Q: How does a small binder grip a surface crowded with charged and polar side chains that water already satisfies? That is the problem posed by this YhcH/YjgK/YiaL family protein from Lactobacillaceae.

Target: MFISNKSDSTATFLSNIPALKPVFDFLKNTDLSSLELGKHDISAGIFANVQEYDTKEEKLGRWESHKKYIDFQYIISGQERIKTTSNSKLTLKDDELDKKDALYYEKYQGSTSLIELHQDDFGVFLPEDAHEACLNLDSVSHVKKAVIKIPYSLLF

Starting binder: GLEGLTPTQLYRRARARVLEVKAERRAAGIPPTPEEEAEAEFIISGDVFDPQWPERARAFLRRHQ

Predicted structure:
């Protein structure tokens, strides 16, 4: 799992990984504020899902993880809280791998990491990095987010 | 027309109208039915990847002109 900002050393480090270069080129060369909602193909099976939504209370959140793709979640505008823990600590509730590349988990009361993402921050979630995203910080925020899906096989 | 809106324009217009309808009904003391609440949540979720989302968003806008 990586948590960073576009201008920080972790972003520079990741951008030097050849399989990830197209992700950082896309982010650099695209006018993100005007980017349309929906799917945008990048290269080599990498694509961005661009969404807008209002954040929600944690009781409405849903724990998830993915197997085929790594999530590169980039905040274009707004802010949100994400909770994360190893999926090994969670109890599977719904298996939607075939339909959506998603595993959904039951609510978890144990120890988690709390992440705040603001404009131009990003999180990189590998398959073991389960997350409960789109949560309020202090109040509801309207978020525009690019979820860039990177085939796991490009890196592993 | 609604069909000429981009996905972004449609989402933002539908979301704005959902919020207005909720405020109007709250002010009038009219609680939503479970079906109305589920439809509003589906529209606001911004799941533009669901093939039914654009038509359901447009139907909502037409119904609540």
């Amino acid at each position: 799992m990586f948590i960073s900002n576009k201008s920080d050393s972790t972003a520079t480090f990741l951008s030097n990984i050849p399989a990830l270069k197209p992700v950082f080129d896309f982010l650099k060369n695209t006018d993100l504020s005007s980017l349309e909602l929906g799917k945008h193909d990048i290269s080599a099976g990498i694509f961005a899902n661009v969404q807008e939504y209002d954040t929600k209370e944690e009781k409405l959140g849903r724990w998830e993880s993915h197997k085929k793709y790594i999530d590169f979640q980039y905040i274009i505008s707004g802010q949100e809280r994400i909770k994360t823990t190893s999926n090994s600590k969670l109890t599977l509730k719904d298996d939607e791998l075939d339909k959506k590349d998603a595993l959904y988990y039951e609510k978890y009361q144990g120890s988690t990491s709390l992440i705040e993402l603001h404009q131009d921050d990003f999180g990189v979630f590998l398959p073991e990095d389960a997350h409960e995203a789109c949560l309020n910080l202090d109040s509801v925020s309207h978020v525009k987010k690019a979820v860039i899906k990177i085939p796991y096989s490009l890196l592993f | 027309g609604l069909e000429g809106l981009t996905p972004t324009q449609l989402y933002r217009r539908a979301r704005a109208r959902v919020l207005e309808v909720k405020a109007e009904r709250r002010a009038a003391g009219i609680p939503p039915t479970p079906e109305e609440e589920a439809e509003a949540e589906f529209i606001i979720s911004g799941d533009v990847f669901d093939p039914q989302w654009p038509e359901r968003a447009r139907a909502f806008l037409r119904r609540h002109q």

A: It needs complementary charges and hydrogen bonds, plus whatever nonpolar contact is available. Here the binder's first helix and nearby loops meet the target's strand around Glu52 and loop around Leu37. Every structure and outcome that follows is predicted, not measured.

Q: What's the verdict on T6E with R15Q?

A: Unfavourable, with much weaker predicted binding and no reliable pose. In the parent, Thr6 hydrogen-bonds to target Glu36, and Arg15 forms a salt bridge with target Asp54. Introducing like charges at one site and removing attraction at the other could both hurt.

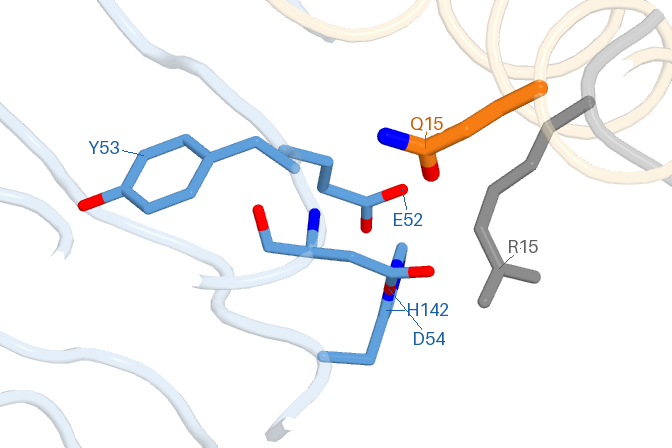
R15Q near target Glu52, Tyr53, Asp54 and His142, with the old side chain gray, the new one orange and target residues blue. Here and below, any dashes link polar atoms that lie close in one sampled model; the discussion ignores those that don't recur across predictions.

Q: Does P7L, in the first helix, make a weaker binder?

A: Not weaker; stronger, by prediction, so it becomes the parent. Like proline, leucine rests against target Leu37, and its larger nonpolar side chain may fit better. Binder Thr8 loses its backbone hydrogen bond to target Glu36.

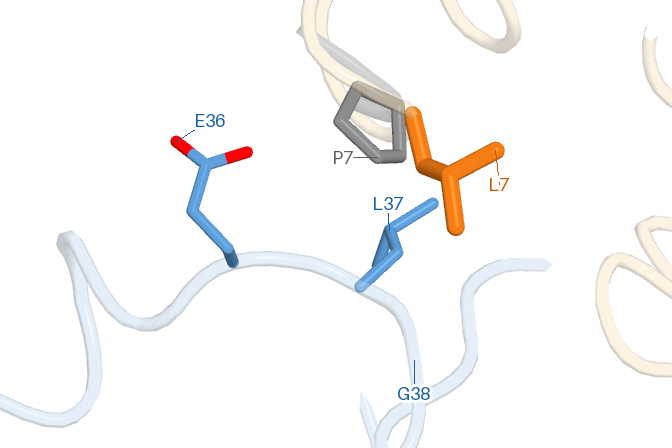
P7L beside target Glu36, Leu37 and Gly38.

Q: Would T6K, L7V and G46N together beat the parent?

A: Probably not; they are predicted to fall far short. Lys6 loses the hydrogen bond to target Glu36, the shorter Val7 hardly reaches target Leu37, and loop residue Asn46 settles against target Tyr53. Blame cannot be divided among them.

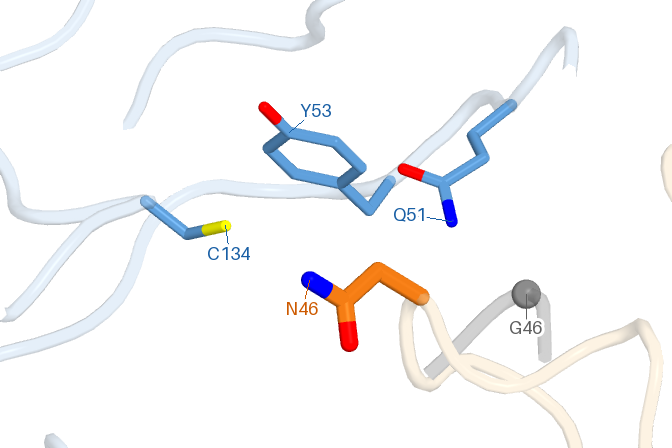
G46N near target Gln51, Tyr53 and Cys134, with the old binder overlaid on the new pose.

Q: Is binding preserved, improved or reduced by R15K with F49M?

A: Preserved, in the model, and the parent stays. Lys15 keeps the salt bridge to target Asp54 but leaves target His142. In the binder's loop, Met49 retains phenylalanine's contacts with target Gly38 and Asn49, though not Gln51.

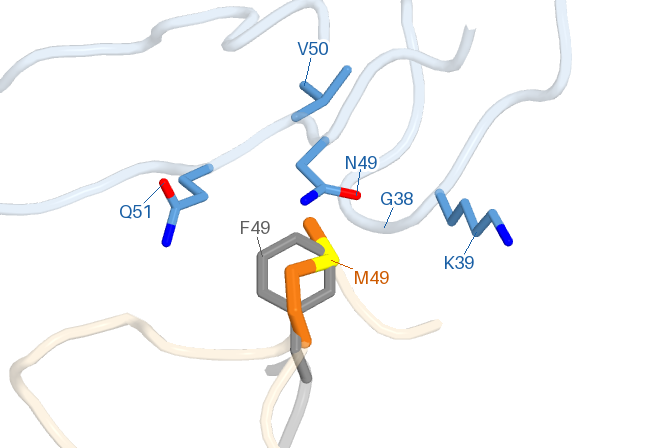
F49M beside target Gly38, Asn49 and Gln51.

Q: True or false: V48F with F49E outperforms the parent.

A: False, it is predicted to underperform. Phe48 extends valine's contact from target Leu37 to Gly38, while Glu49 trades packing for a hydrogen bond to target Asn49. Binder Leu7 and Tyr11 lose contact with target Leu37 and His142 respectively, which may explain the cost.

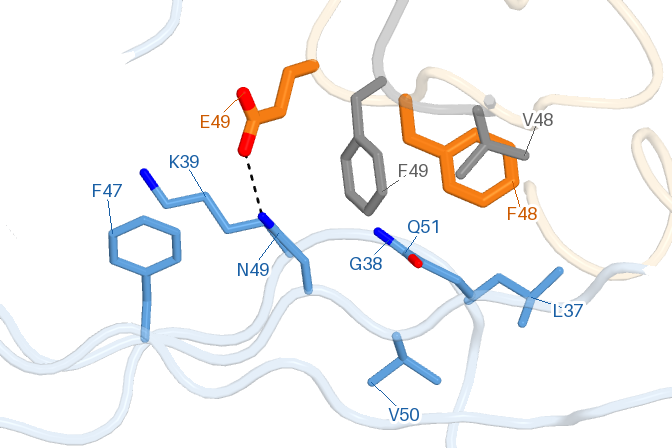
V48F and F49E near target Leu37, Gly38, Asn49 and Gln51.

Q: Verdict on Y11W, R15K and F49L?

A: Severely detrimental in the prediction, with no dependable pose. The parent's Tyr11 lies against target Leu37, Glu52 and His142 and hydrogen-bonds to the Glu52 backbone. Bulkier tryptophan, lacking the hydroxyl, may not fit, but it isn't tested alone.

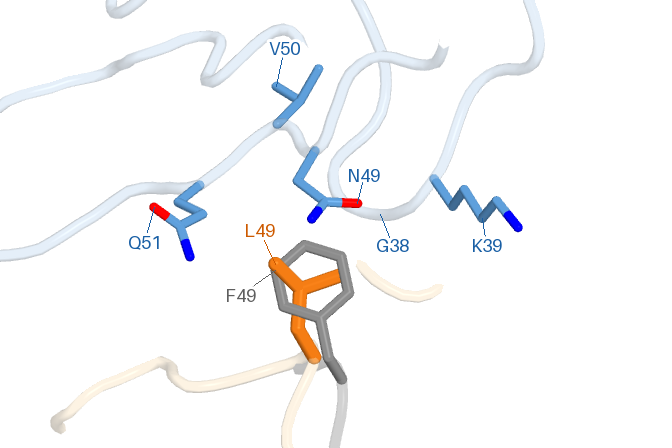
F49L near target Gly38, Asn49 and Gln51.

Q: What's the verdict on I44T with D47R?

A: Favourable: predicted binding improves, and both are carried forward. Thr44, in the second helix, only grazes the target, as isoleucine did, and loop residue Arg47 newly brushes target Gln51. Binder Leu7 leaves target Leu37, but the backbones of binder Ser45 and Gly46 gain hydrogen bonds to target Gln51 and Glu52. A better-seated loop may be the benefit.

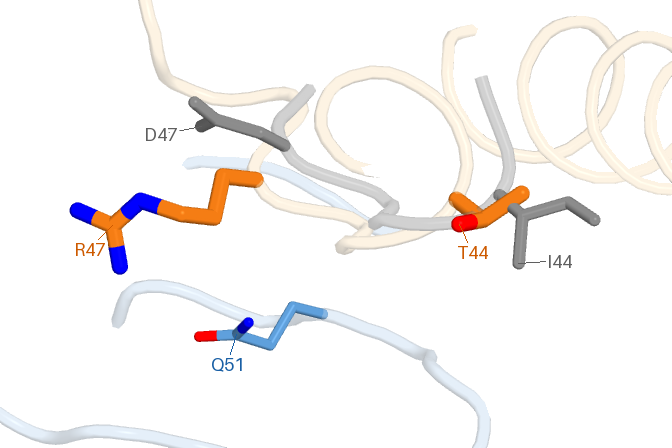
I44T and D47R with target Gln51.

Q: Do G4D, P31E and V48F together weaken binding?

A: Yes, greatly, by prediction. Binder positions 4 and 31 make no lasting target contact before or after. Phe48 adds contact with target Gln51, while binder Ser45 loses its hydrogen bond to that residue.

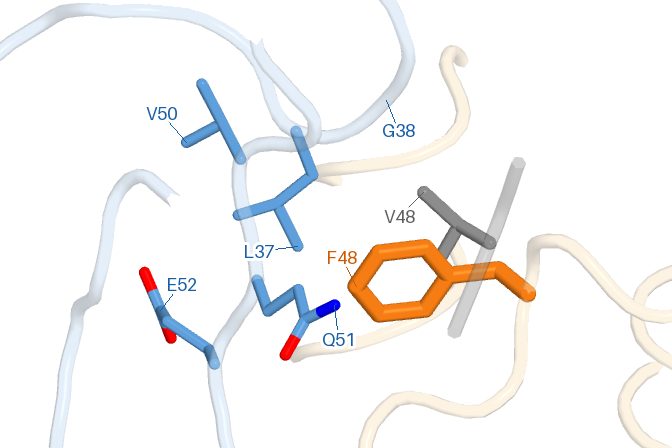
V48F near target Leu37, Gln51 and Glu52.

Q: Would R12K, E41G and V48I beat the parent?

A: Probably not; the model puts them far behind. Lys12 loses arginine's salt bridge to target Glu52, and Gly41 loses glutamate's to target Lys56. Ile48 reaches target Gln51, and Ser45's bond again disappears. Any of these could contribute.

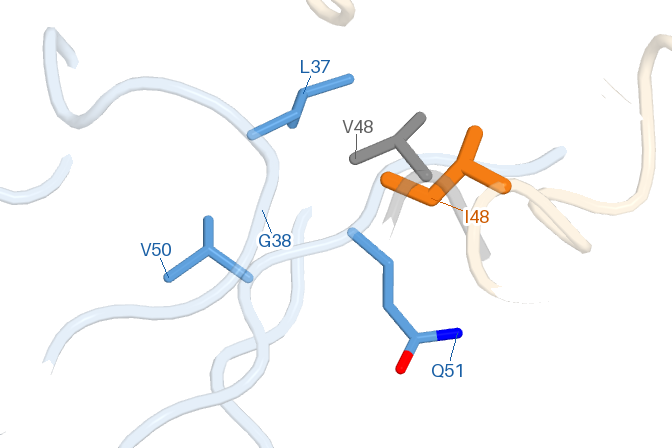
V48I near target Leu37 and Gln51.

Q: Is binding preserved, improved or reduced by G46P, V48A and F49D?

A: Sharply reduced, as modelled. Proline has no backbone NH, and position 46 loses its hydrogen bond to target Glu52, as does binder Tyr11. Ala48 abandons target Leu37 for Gln51, and Asp49 gives up phenylalanine's packing. New contacts at binder positions 15 and 44 apparently cannot compensate.

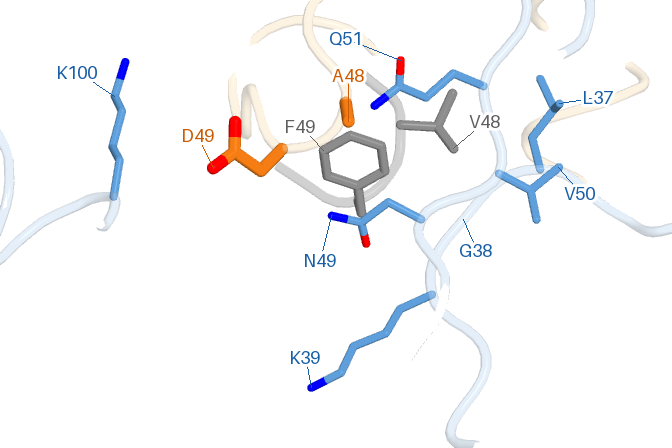
V48A and F49D near target Leu37, Asn49, Gln51 and Lys100.

Q: True or false: R15Q with E41F outperforms the parent.

A: False, it is expected to underperform badly. Neutral Gln15 scarcely reaches target Asp54, and Phe41 replaces a salt bridge with packing against target Lys56 and Leu60. The backbone bonds from binder Ser45 and Gly46 also vanish.

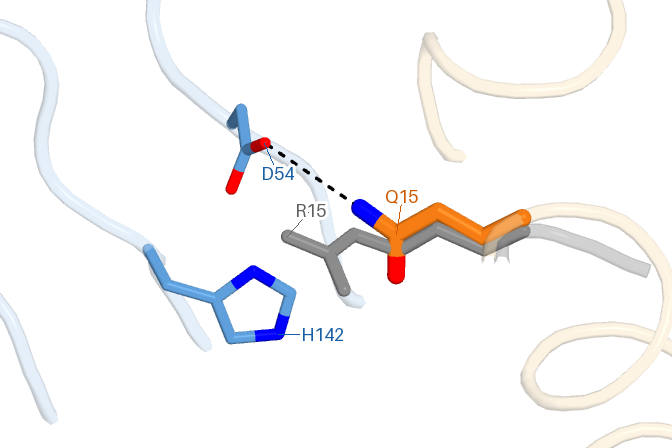
R15Q with target Asp54 and His142.

Q: Verdict on V48F alone?

A: Strongly detrimental in the prediction, enough to account for the loss alongside G4D and P31E. The ring touches target Leu37 and Gln51, and binder Leu7 and Arg15 gain contacts, but Ser45's bond to Gln51 breaks. Perhaps the extra bulk unseats this parent's loop.

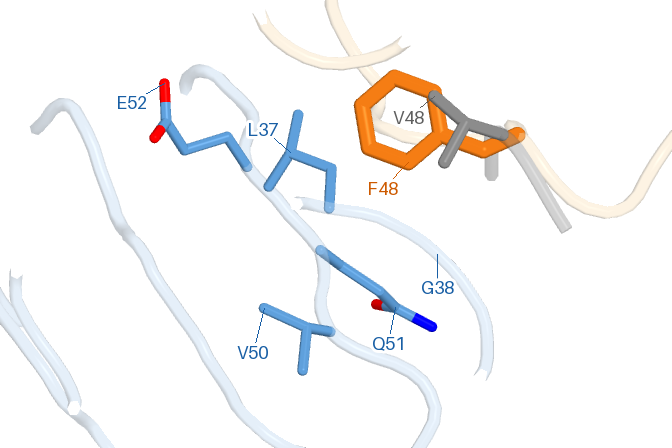
V48F beside target Leu37, Gln51 and Glu52.

Q: What's the verdict on R12E with R47K?

A: Unfavourable: predicted binding is far weaker, with no trustworthy pose. The parent's Arg47 only brushes the target, whereas Arg12 pairs with target Glu52. Turning that attraction into repulsion is the likelier cause.

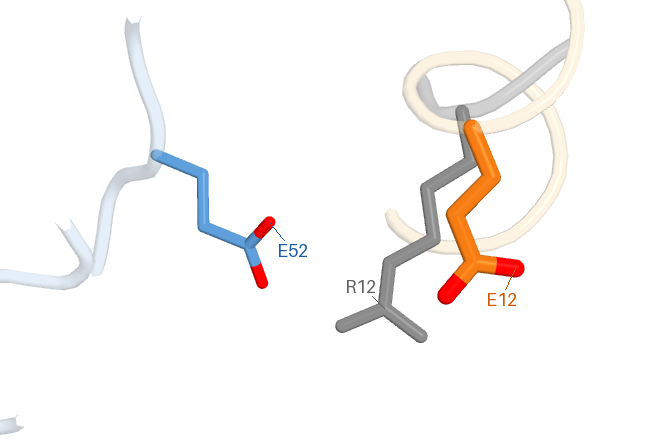
R12E with target Glu52.

Q: Do S45D, V48F and F49E together make a weaker binder?

A: Not weaker; they are predicted to be stronger, and become the parent. Asp45 lacks serine's bond to target Gln51, and Glu49 gives up packing to sit loosely near target Lys100. Phe48 stays on target Leu37, which binder Leu7 regains. Binder Arg47 now lies against target Gln51, and Arg15 hydrogen-bonds to target His142. Phe48 thus seems to depend on its neighbours, though no mutation can take sole credit.

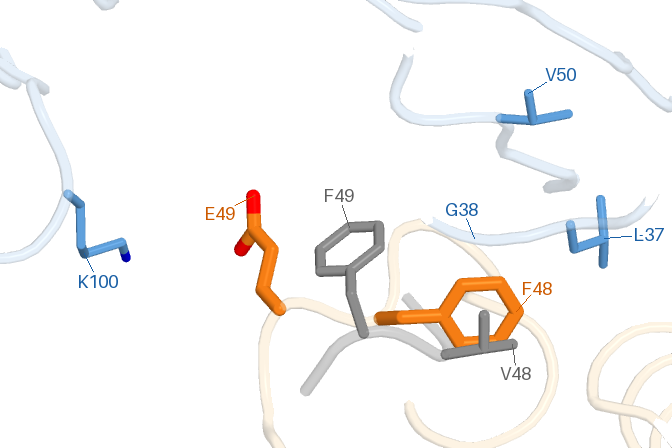
V48F and F49E near target Leu37 and Lys100, with the old binder overlaid on the new pose.

Q: Would K22R with I30E beat the parent?

A: Probably not; they are predicted to be even, so neither is kept. Position 22, in the first helix, and position 30, in a loop, make no lasting target contact in either version.

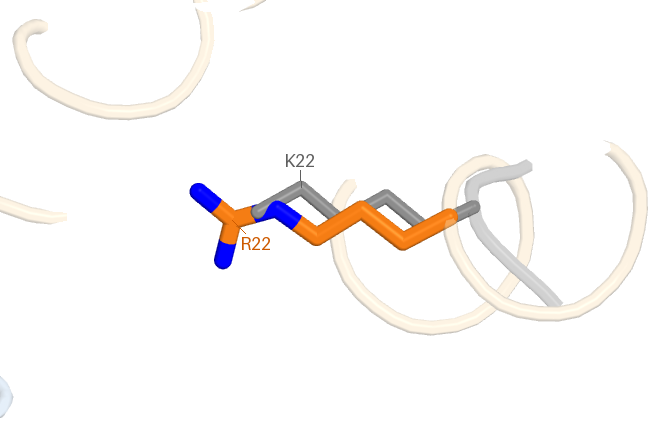
K22R, with no target residue close enough to draw.

Q: Is binding preserved, improved or reduced by R15K alone?

A: Reduced, in the model. Lysine still hydrogen-bonds to target His142 but loses the packing there and the salt bridge to target Asp54. Binder Tyr11 also leaves His142. Lysine kept that bridge in the neutral variant with F49M, suggesting that the bridge matters and arginine holds it more reliably.

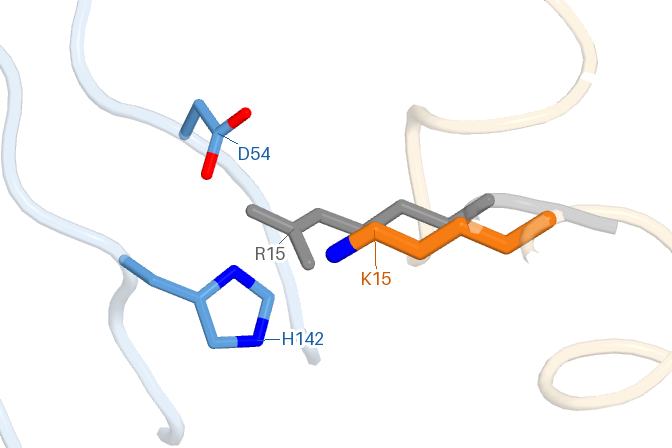
R15K with target Asp54 and His142.

Q: True or false: T6K outperforms the parent.

A: False, the two are predicted to tie, and Thr6 stays. Lysine only grazes target Glu36, so threonine's hydrogen bond appears dispensable here.

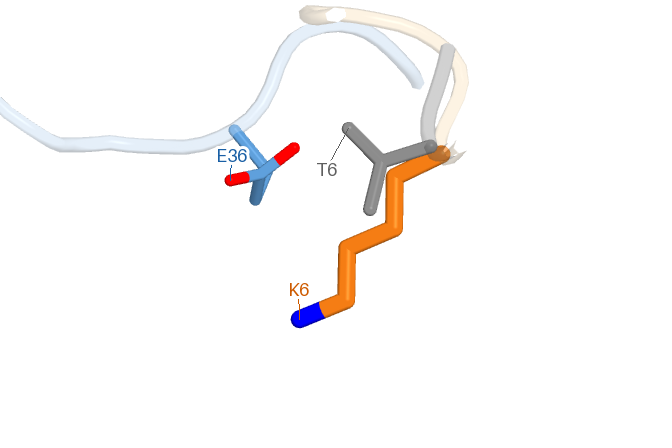
T6K with target Glu36.

Q: Which design comes out best?

A: The one carrying P7L, I44T, S45D, D47R, V48F and F49E. It has a confidently modelled interface and is predicted to bind far better than the start.

Final binder: GLEGLTLTQLYRRARARVLEVKAERRAAGIPPTPEEEAEAEFITDGRFEDPQWPERARAFLRRHQ

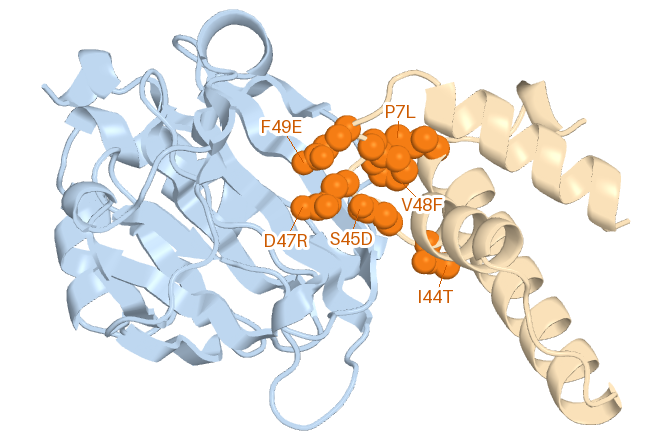
The final complex, target pale blue and binder pale orange, with side chains that differ from the start as orange spheres.

Q: What does this target want from a binder?

A: The predictions favor arginines at binder positions 12 and 15, facing target Glu52 and Asp54, and leucine at 7 against target Leu37. The best design also keeps Thr8 hydrogen-bonded to the target's Glu36–Leu37 loop, Tyr11 across target Leu37, Glu52 and His142, and Gly46 bonded to the Glu52 backbone, though none is tested alone.

Avoid putting an acid at 12 or removing the charge at 15, and be wary of replacing Tyr11 or Gly46; all such variants fare poorly, albeit in combinations. Position 48 suits a nonpolar side chain on target Leu37, but phenylalanine is favored only alongside Asp45 and Glu49 in the loop bearing Thr44 and Arg47, so that stretch is best designed as a unit.